Interviewer: What surface of the target does the binder cover?

Designer: A largely helical, hydrophobic face, with charged residues at its edges, on a non-specific serine/threonine protein kinase from Handroanthus impetiginosus, possibly just one domain of it. The structures and all effects on binding are computed predictions, not measurements.

Interviewer: The target's sequence is: MAPEYGSEGLVSTKCDIYSFGIMLMETFTRKRPTDDLFTAELSLRGGIYDTYPHSLSHVLDATLLNPDKDSFDKNVECISLIMKLALNCSSDLPGERTNMKDAWAALQKIRNQFFPHL

The starting binder, our first parent, is: SKKVKKLKKEIKKLVKKAKKKAKKNGDPVLVYLAALFEIFTSGKPSDAFTDEELVEIYQMIAAELKAILA

Co-folded model of the target and the binder:
């Protein structure tokens, strides 16, 4: 849930984009923000933020990464761009978040770059 | 709208089939794409678009999922 939900009277599509970003993170790590792994010093978003981009493969869902060398680097690169978008969607400051239309456009760009024949 | 609701239902069915095919073929990237489209059609992201925009987006998603299944 977006941090600003505790603020009285705040209603924003920016809260919806925050949830979208977190769902992207859950999907590609298979971890929830509430998992016992996460503490005051380690959050789902924080783990992705700290490993992006060089060590990101360490936090991604291993069952979704093909160990085949040719596809592994492509898959990690694709998911890295998706995780960058997820980080931009889930900033603690609502004004820094992308909007949903721009997020959709970014996803289409990523899809076109890596899967042009679909 | 009725058309948007019908397309969302169709996409949910296609996503389920795409996930099965991807798992059977050992193609985890295809599972990612199906899951991504499922998340986008959840309901919260769709609130940012007009019905006309949603029809276009959902028709594109359905077409892509059908291509994956072909």
């Amino acid at each position: 849930m977006a941090p600003e939900y505790g603020s009285e009277g705040l209603v924003s599509t920016k809260c919806d984009i925050y949830s979208f970003g977190i769902m992207l993170m859950e999907t590609f790590t298979r971890k929830r923000p509430t998992d016992d792994l996460f503490t005051a010093e380690l959050s789902l978003r924080g783990g992705i933020y700290d490993t992006y981009p060089h060590s990101l493969s360490h936090v991604l869902d291993a069952t979704l990464l093909n160990p085949d060398k040719d596809s592994f680097d492509k898959n990690v690169e694709c998911i890295s761009l998706i995780m960058k978008l997820a980080l931009n969607c889930s900033s603690d400051l609502p004004g820094e978040r992308t909007n949903m239309k721009d997020a959709w456009a970014a996803l289409q760009k990523i899809r076109n770059q890596f899967f042009p024949h679909l | 709208s009725k058309k948007v609701k019908k397309l969302k239902k169709e996409i949910k069915k296609l996503v389920k089939k795409a996930k099965k095919k991807a798992k059977k073929n050992g193609d985890p990237v295809l599972v990612y794409l199906a899951a991504l489209f499922e998340i986008f059609t959840s309901g919260k992201p769709s609130d940012a678009f007009t019905d006309e925009e949603l029809v276009e987006i959902y028709q594109m998603i359905a077409a892509e999922l059908k291509a994956i299944l072909a």

What happens with glycine in place of the binder's Glu53?

Designer: The variant scores below the parent. Glu53, in the third helix, forms a salt bridge with the target's Lys101, and with glycine the binder has no reliable placement. Losing the charge and loosening the helix could both contribute.

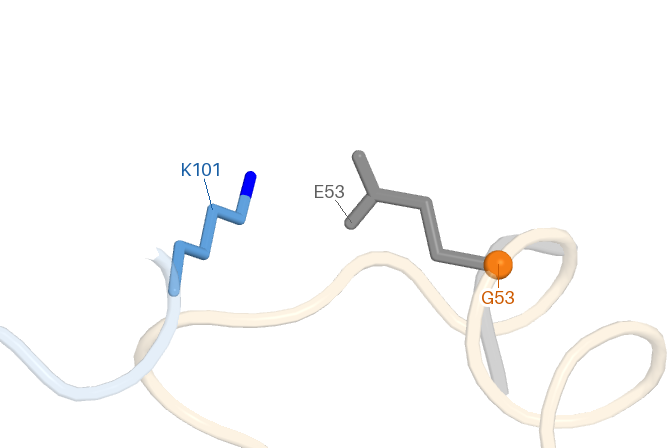
Glycine in place of Glu53 near the target's Lys101, laid onto the parent's pose, with the old side chain gray, the new residue orange and the target blue. The close-ups each come from a single predicted structure, whose polar contacts are dashed; the text counts only contacts that most of the models share.

Interviewer: And isoleucine in place of Val29?

Designer: It is predicted to be tolerated. This second-helix position keeps its contact with the target's Phe115 and adds Asn75, while the binder's Phe40 reaches the target's Met100. The extra contacts bring no clear gain, so valine stays.

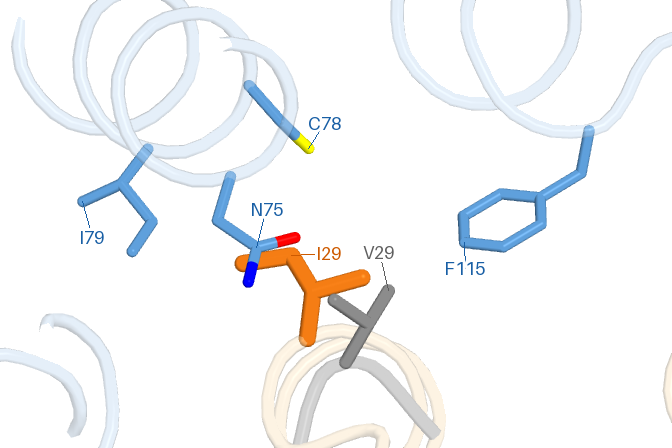
Isoleucine in place of Val29, with the target's Asn75, Cys78, Ile79 and Phe115.

Interviewer: What about methionine in place of Phe49?

Designer: The modelled interface deteriorates. Phe49, in the loop between the second and third helices, rests against the target's Met100 and Lys101. Methionine is also hydrophobic, but more flexible, and the variant finds no dependable pose.

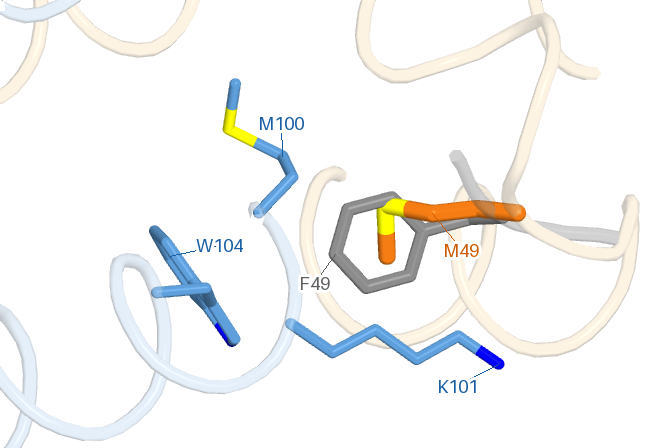
Methionine in place of Phe49, laid onto the parent's pose beside the target's Met100, Lys101 and Trp104.

Interviewer: How does leucine in place of Phe40 fare?

Designer: It is predicted to weaken binding. Phe40, in the second helix, lies against the target's Trp104, and the binder's position becomes uncertain with leucine. The smaller side chain may be unable to replace that aromatic surface.

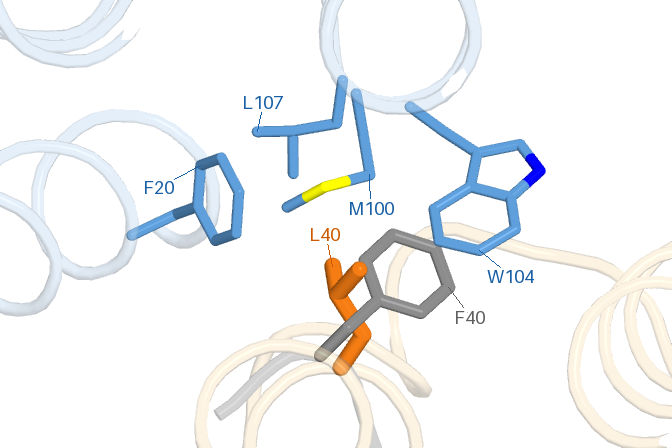
Leucine in place of Phe40, with the target's Phe20, Met100, Trp104 and Leu107.

Interviewer: Leucine in place of Ile57?

Designer: That is predicted to destabilize the complex. Ile57 meets the target's Trp104 from the third helix, and leucine leaves the docking unresolved. The two are the same size but branch differently, so shape may matter here.

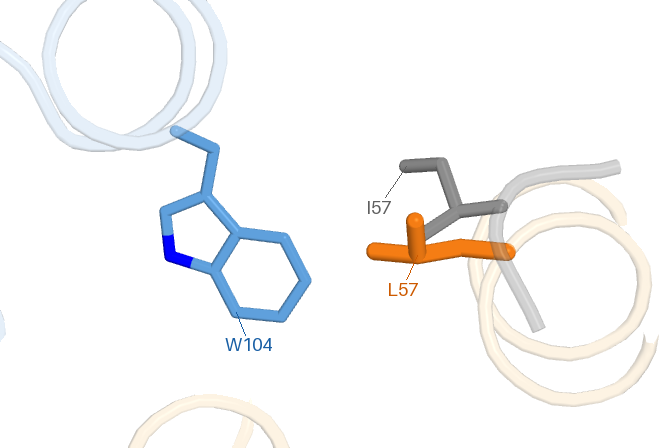
Leucine in place of Ile57, beside the target's Trp104.

Interviewer: What does glycine in place of Phe49 do?

Designer: It scores below the parent. The side chain that covers the target's Met100 and Lys101 is gone, and no trustworthy pose remains. Glycine may also make the loop floppier.

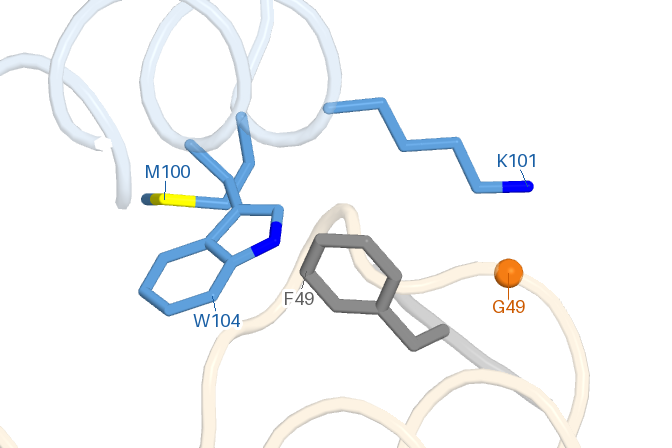
Glycine in place of Phe49, laid onto the parent's pose near the target's Met100, Lys101 and Trp104.

Interviewer: And tyrosine in place of Phe49?

Designer: The mutation is predicted to be damaging. Tyrosine keeps the ring, yet the binder again has no settled placement. Its hydroxyl may fit poorly by the target's Met100 and Lys101, though without a pose that is conjecture.

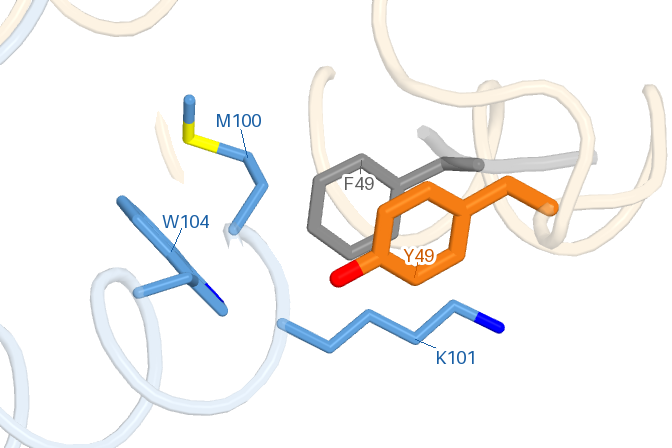
Tyrosine in place of Phe49, overlaid on the parent's pose with the target's Met100, Lys101 and Trp104.

Interviewer: How about histidine in place of Tyr32?

Designer: Predicted binding weakens. Tyr32, in the second helix, sits against the target's Phe28, and the histidine variant cannot be placed reliably. A more polar ring probably suits that hydrophobic neighbor less well. The starting design is still the parent.

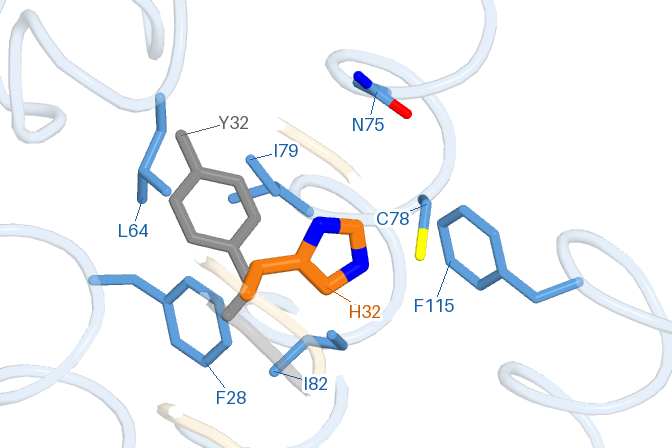
Histidine in place of Tyr32, with target residues including Phe28, Leu64, Asn75 and Ile79.

Interviewer: What comes of tyrosine in place of Phe37?

Designer: The modelled interface improves greatly, and this variant becomes the parent. Phe37, in the second helix, has no consistent target contact, whereas tyrosine lies against the target's Trp104 and Leu107. Nearby, the binder's Leu30, Tyr32 and Leu33 gain the target's Phe115, Asn75 and Arg111, respectively. The binder's Pro45 lets go of the target's Phe20 and Met100. The added hydroxyl may favor a ring position that seats the whole helix better.

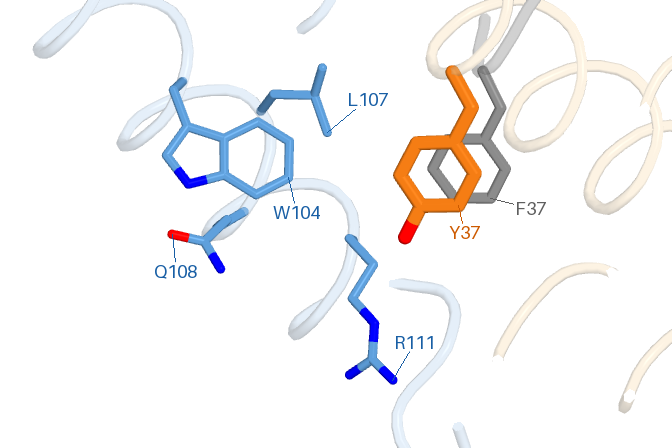
Tyrosine in place of Phe37, with the target's Trp104, Leu107, Gln108 and Arg111.

Interviewer: On that parent, what about isoleucine in place of Ala48?

Designer: It scores far below the parent. This loop alanine only grazes the target's Met100 and Lys101, while isoleucine presses against Thr13 and Met100. The added contact does not explain the drop, but a bulky, branched side chain may strain the loop.

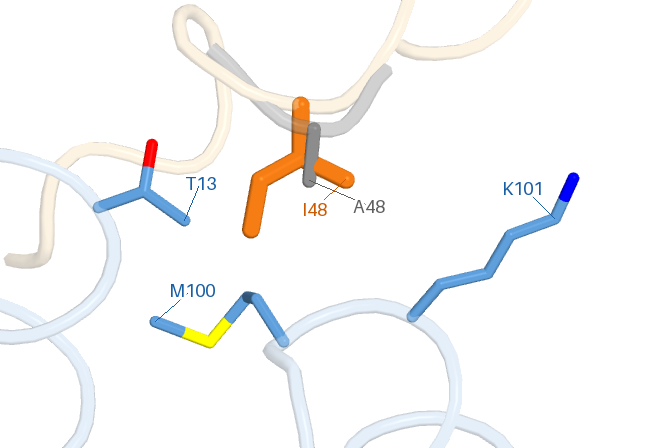
Isoleucine in place of Ala48, with the target's Thr13, Met100 and Lys101.

Interviewer: Tyrosine in place of Lys44?

Designer: Predicted binding is essentially unchanged. In the same loop, lysine just brushes the target's Asp16, and tyrosine rests against it. The binder's Ile68 gains the target's Leu118, while its Phe49 loses the target's Trp104. These shifts may offset one another, and lysine stays.

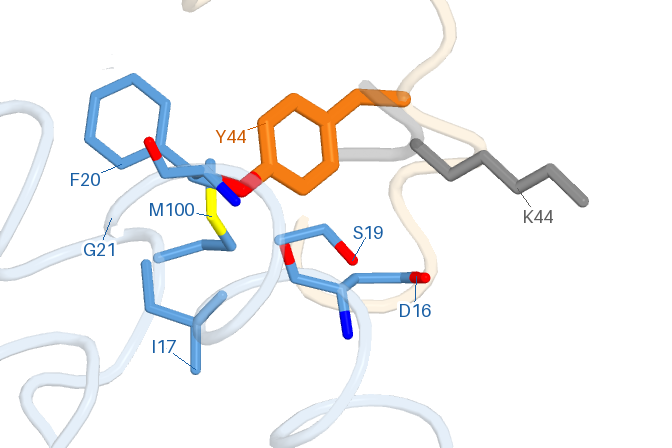
Tyrosine in place of Lys44, with target residues including Asp16, Phe20 and Met100.

Interviewer: What happens with leucine in place of Ala35?

Designer: It is predicted to strengthen binding and is carried forward. Alanine, in the second helix, scarcely reaches the target's Thr27, but leucine nestles against both Thr27 and Phe28. The binder's Lys44 also gains contact with the target's Asp16. The longer hydrophobic side chain probably fills space that alanine leaves empty.

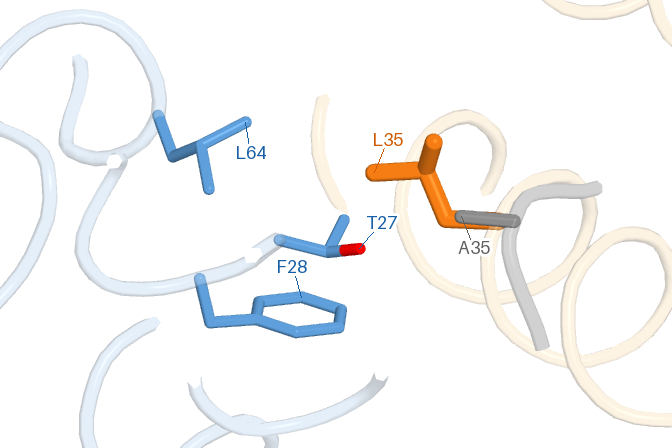
Leucine in place of Ala35, with the target's Thr27, Phe28 and Leu64.

Interviewer: And isoleucine in place of Tyr32?

Designer: The variant scores about level with the parent, so tyrosine stays. By now Tyr32 touches the target's Phe28, Leu64, Asn75, Cys78 and Ile79, and hydrogen-bonds to the backbone of Leu64. Isoleucine keeps only Phe28, Asn75 and Ile79. The binder's Pro28 and Leu35 pick up the target's Leu64, perhaps compensating, though the binder's Leu36 and Lys44 lose contacts. Together with the histidine result on an earlier parent, this suggests that hydrophobic bulk matters more than a ring.

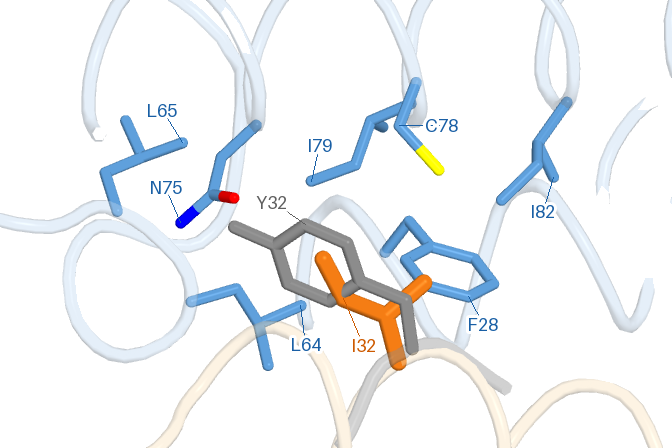
Isoleucine in place of Tyr32, with target residues including Phe28, Leu64, Asn75, Cys78 and Ile79.

Interviewer: How does serine in place of Ala48 fare?

Designer: It is predicted to be tolerated, without displacing the parent. Where alanine makes glancing contact, serine's backbone hydrogen-bonds to the target's Lys101, and the binder's Lys44 loses the target's Asp16. Set beside isoleucine, this suggests that the position needs a small residue.

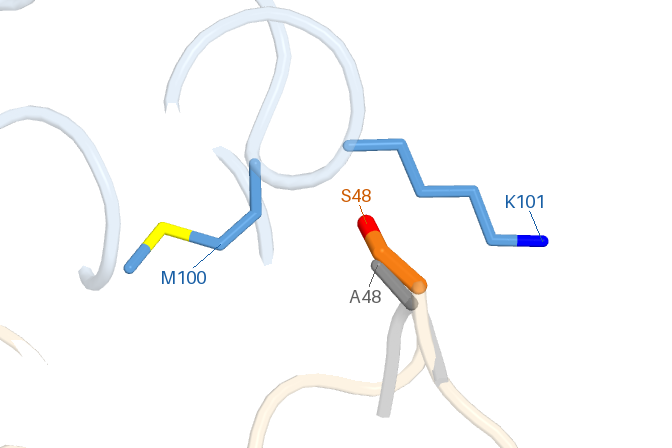
Serine in place of Ala48, with the target's Met100 and Lys101.

Interviewer: What about leucine in place of Phe49?

Designer: The modelled interface holds about steady, and phenylalanine stays. Leucine keeps the target's Met100 and Lys101 but loses Trp104, while the binder's Ala48 gains the target's Asn99. So a ring is not essential in this parent. Leucine may fit better than methionine, glycine or tyrosine, but those were scored in the starting design, which may simply be less forgiving.

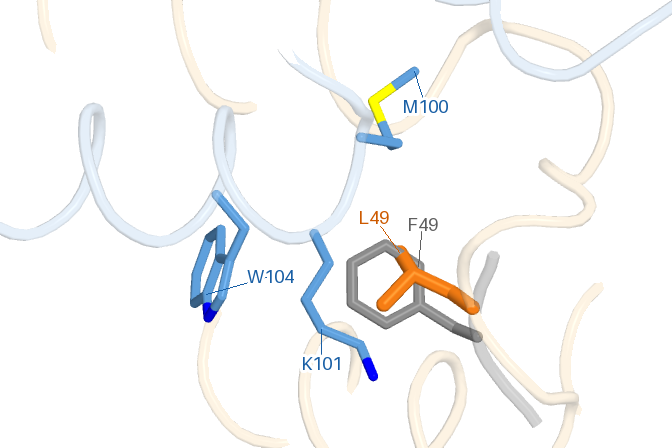
Leucine in place of Phe49, with the target's Met100, Lys101 and Trp104.

Interviewer: Aspartate in place of Glu64?

Designer: That is predicted to stabilize the complex, and the variant becomes the parent. Both acids form a salt bridge from the third helix to the target's Arg111. Aspartate also touches the target's Leu118, as the binder's Ala67 now does, while the binder's Lys44 loses the target's Asp16. The shorter side chain may let this end of the helix sit closer while keeping the charge pair.

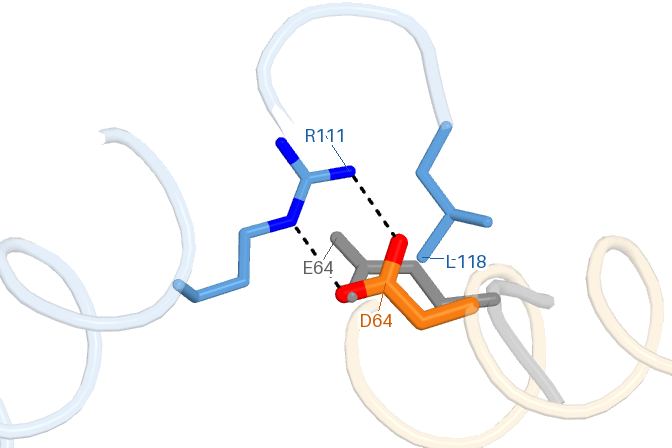
Aspartate in place of Glu64, with the target's Arg111 and Leu118.

Interviewer: And valine in place of Lys44?

Designer: It scores much like the parent and is not kept. Lysine here only skims the target's Ser12, and valine only skims Met100, with which the binder's Ser46 loses contact. As with tyrosine, the position seems to contribute little.

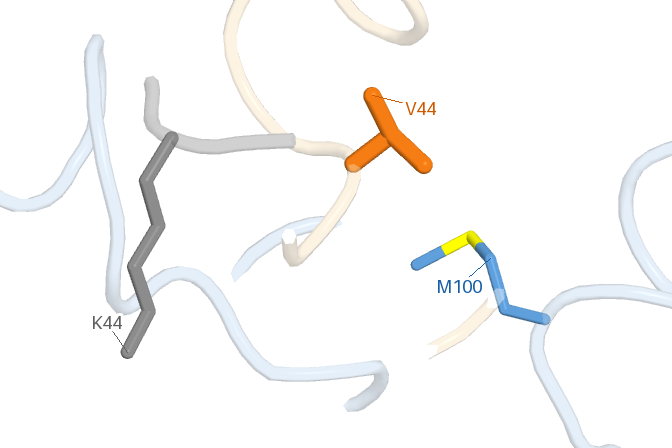
Valine in place of Lys44 near the target's Met100, with the old binder laid onto the new pose.

Interviewer: Which design comes out best overall?

Designer: The one with tyrosine in place of Phe37, leucine in place of Ala35 and aspartate in place of Glu64. It scores far above the start, and its interface is predicted with confidence. In this model, Tyr37 also hydrogen-bonds to the target's Gln108.

Its sequence is: SKKVKKLKKEIKKLVKKAKKKAKKNGDPVLVYLALLYEIFTSGKPSDAFTDEELVEIYQMIAADLKAILA

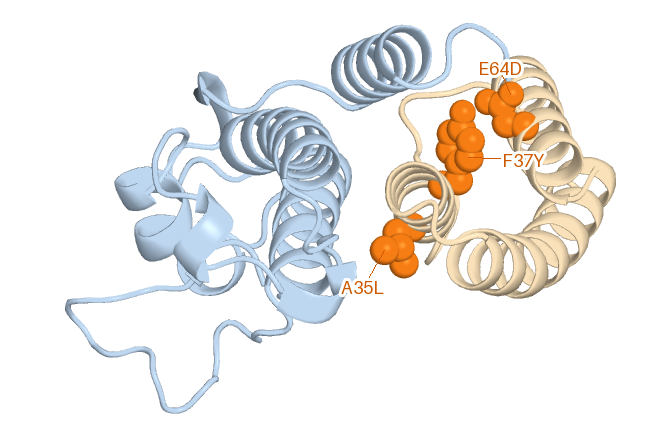
The final complex, with the target pale blue, the binder pale orange and the side chains that differ from the start as orange spheres.

Interviewer: So what does this target want from a binder?

Designer: The predictions favor hydrophobic cover around the target's Trp104 and Leu107. Trp104 is met by the binder's Tyr37, Phe40, Ile57, Met60 and Ile61, with tyrosine preferred over phenylalanine at 37, and phenylalanine and isoleucine over leucine at 40 and 57, respectively. The patch around the target's Phe28 favors leucine at binder position 35 and tyrosine or isoleucine at 32. At the edges, the predictions favor acids: the binder's Glu53 for the target's Lys101, and the short Asp64 for the target's Arg111.

In the binder's loop, they favor a small residue at 48 and phenylalanine at 49, with leucine tolerated there in a later parent, while position 44 is permissive. They argue against bulk at 48, histidine at 32, glycine at 53, and glycine, methionine or tyrosine at 49. Added contacts alone do not guarantee stronger predicted binding.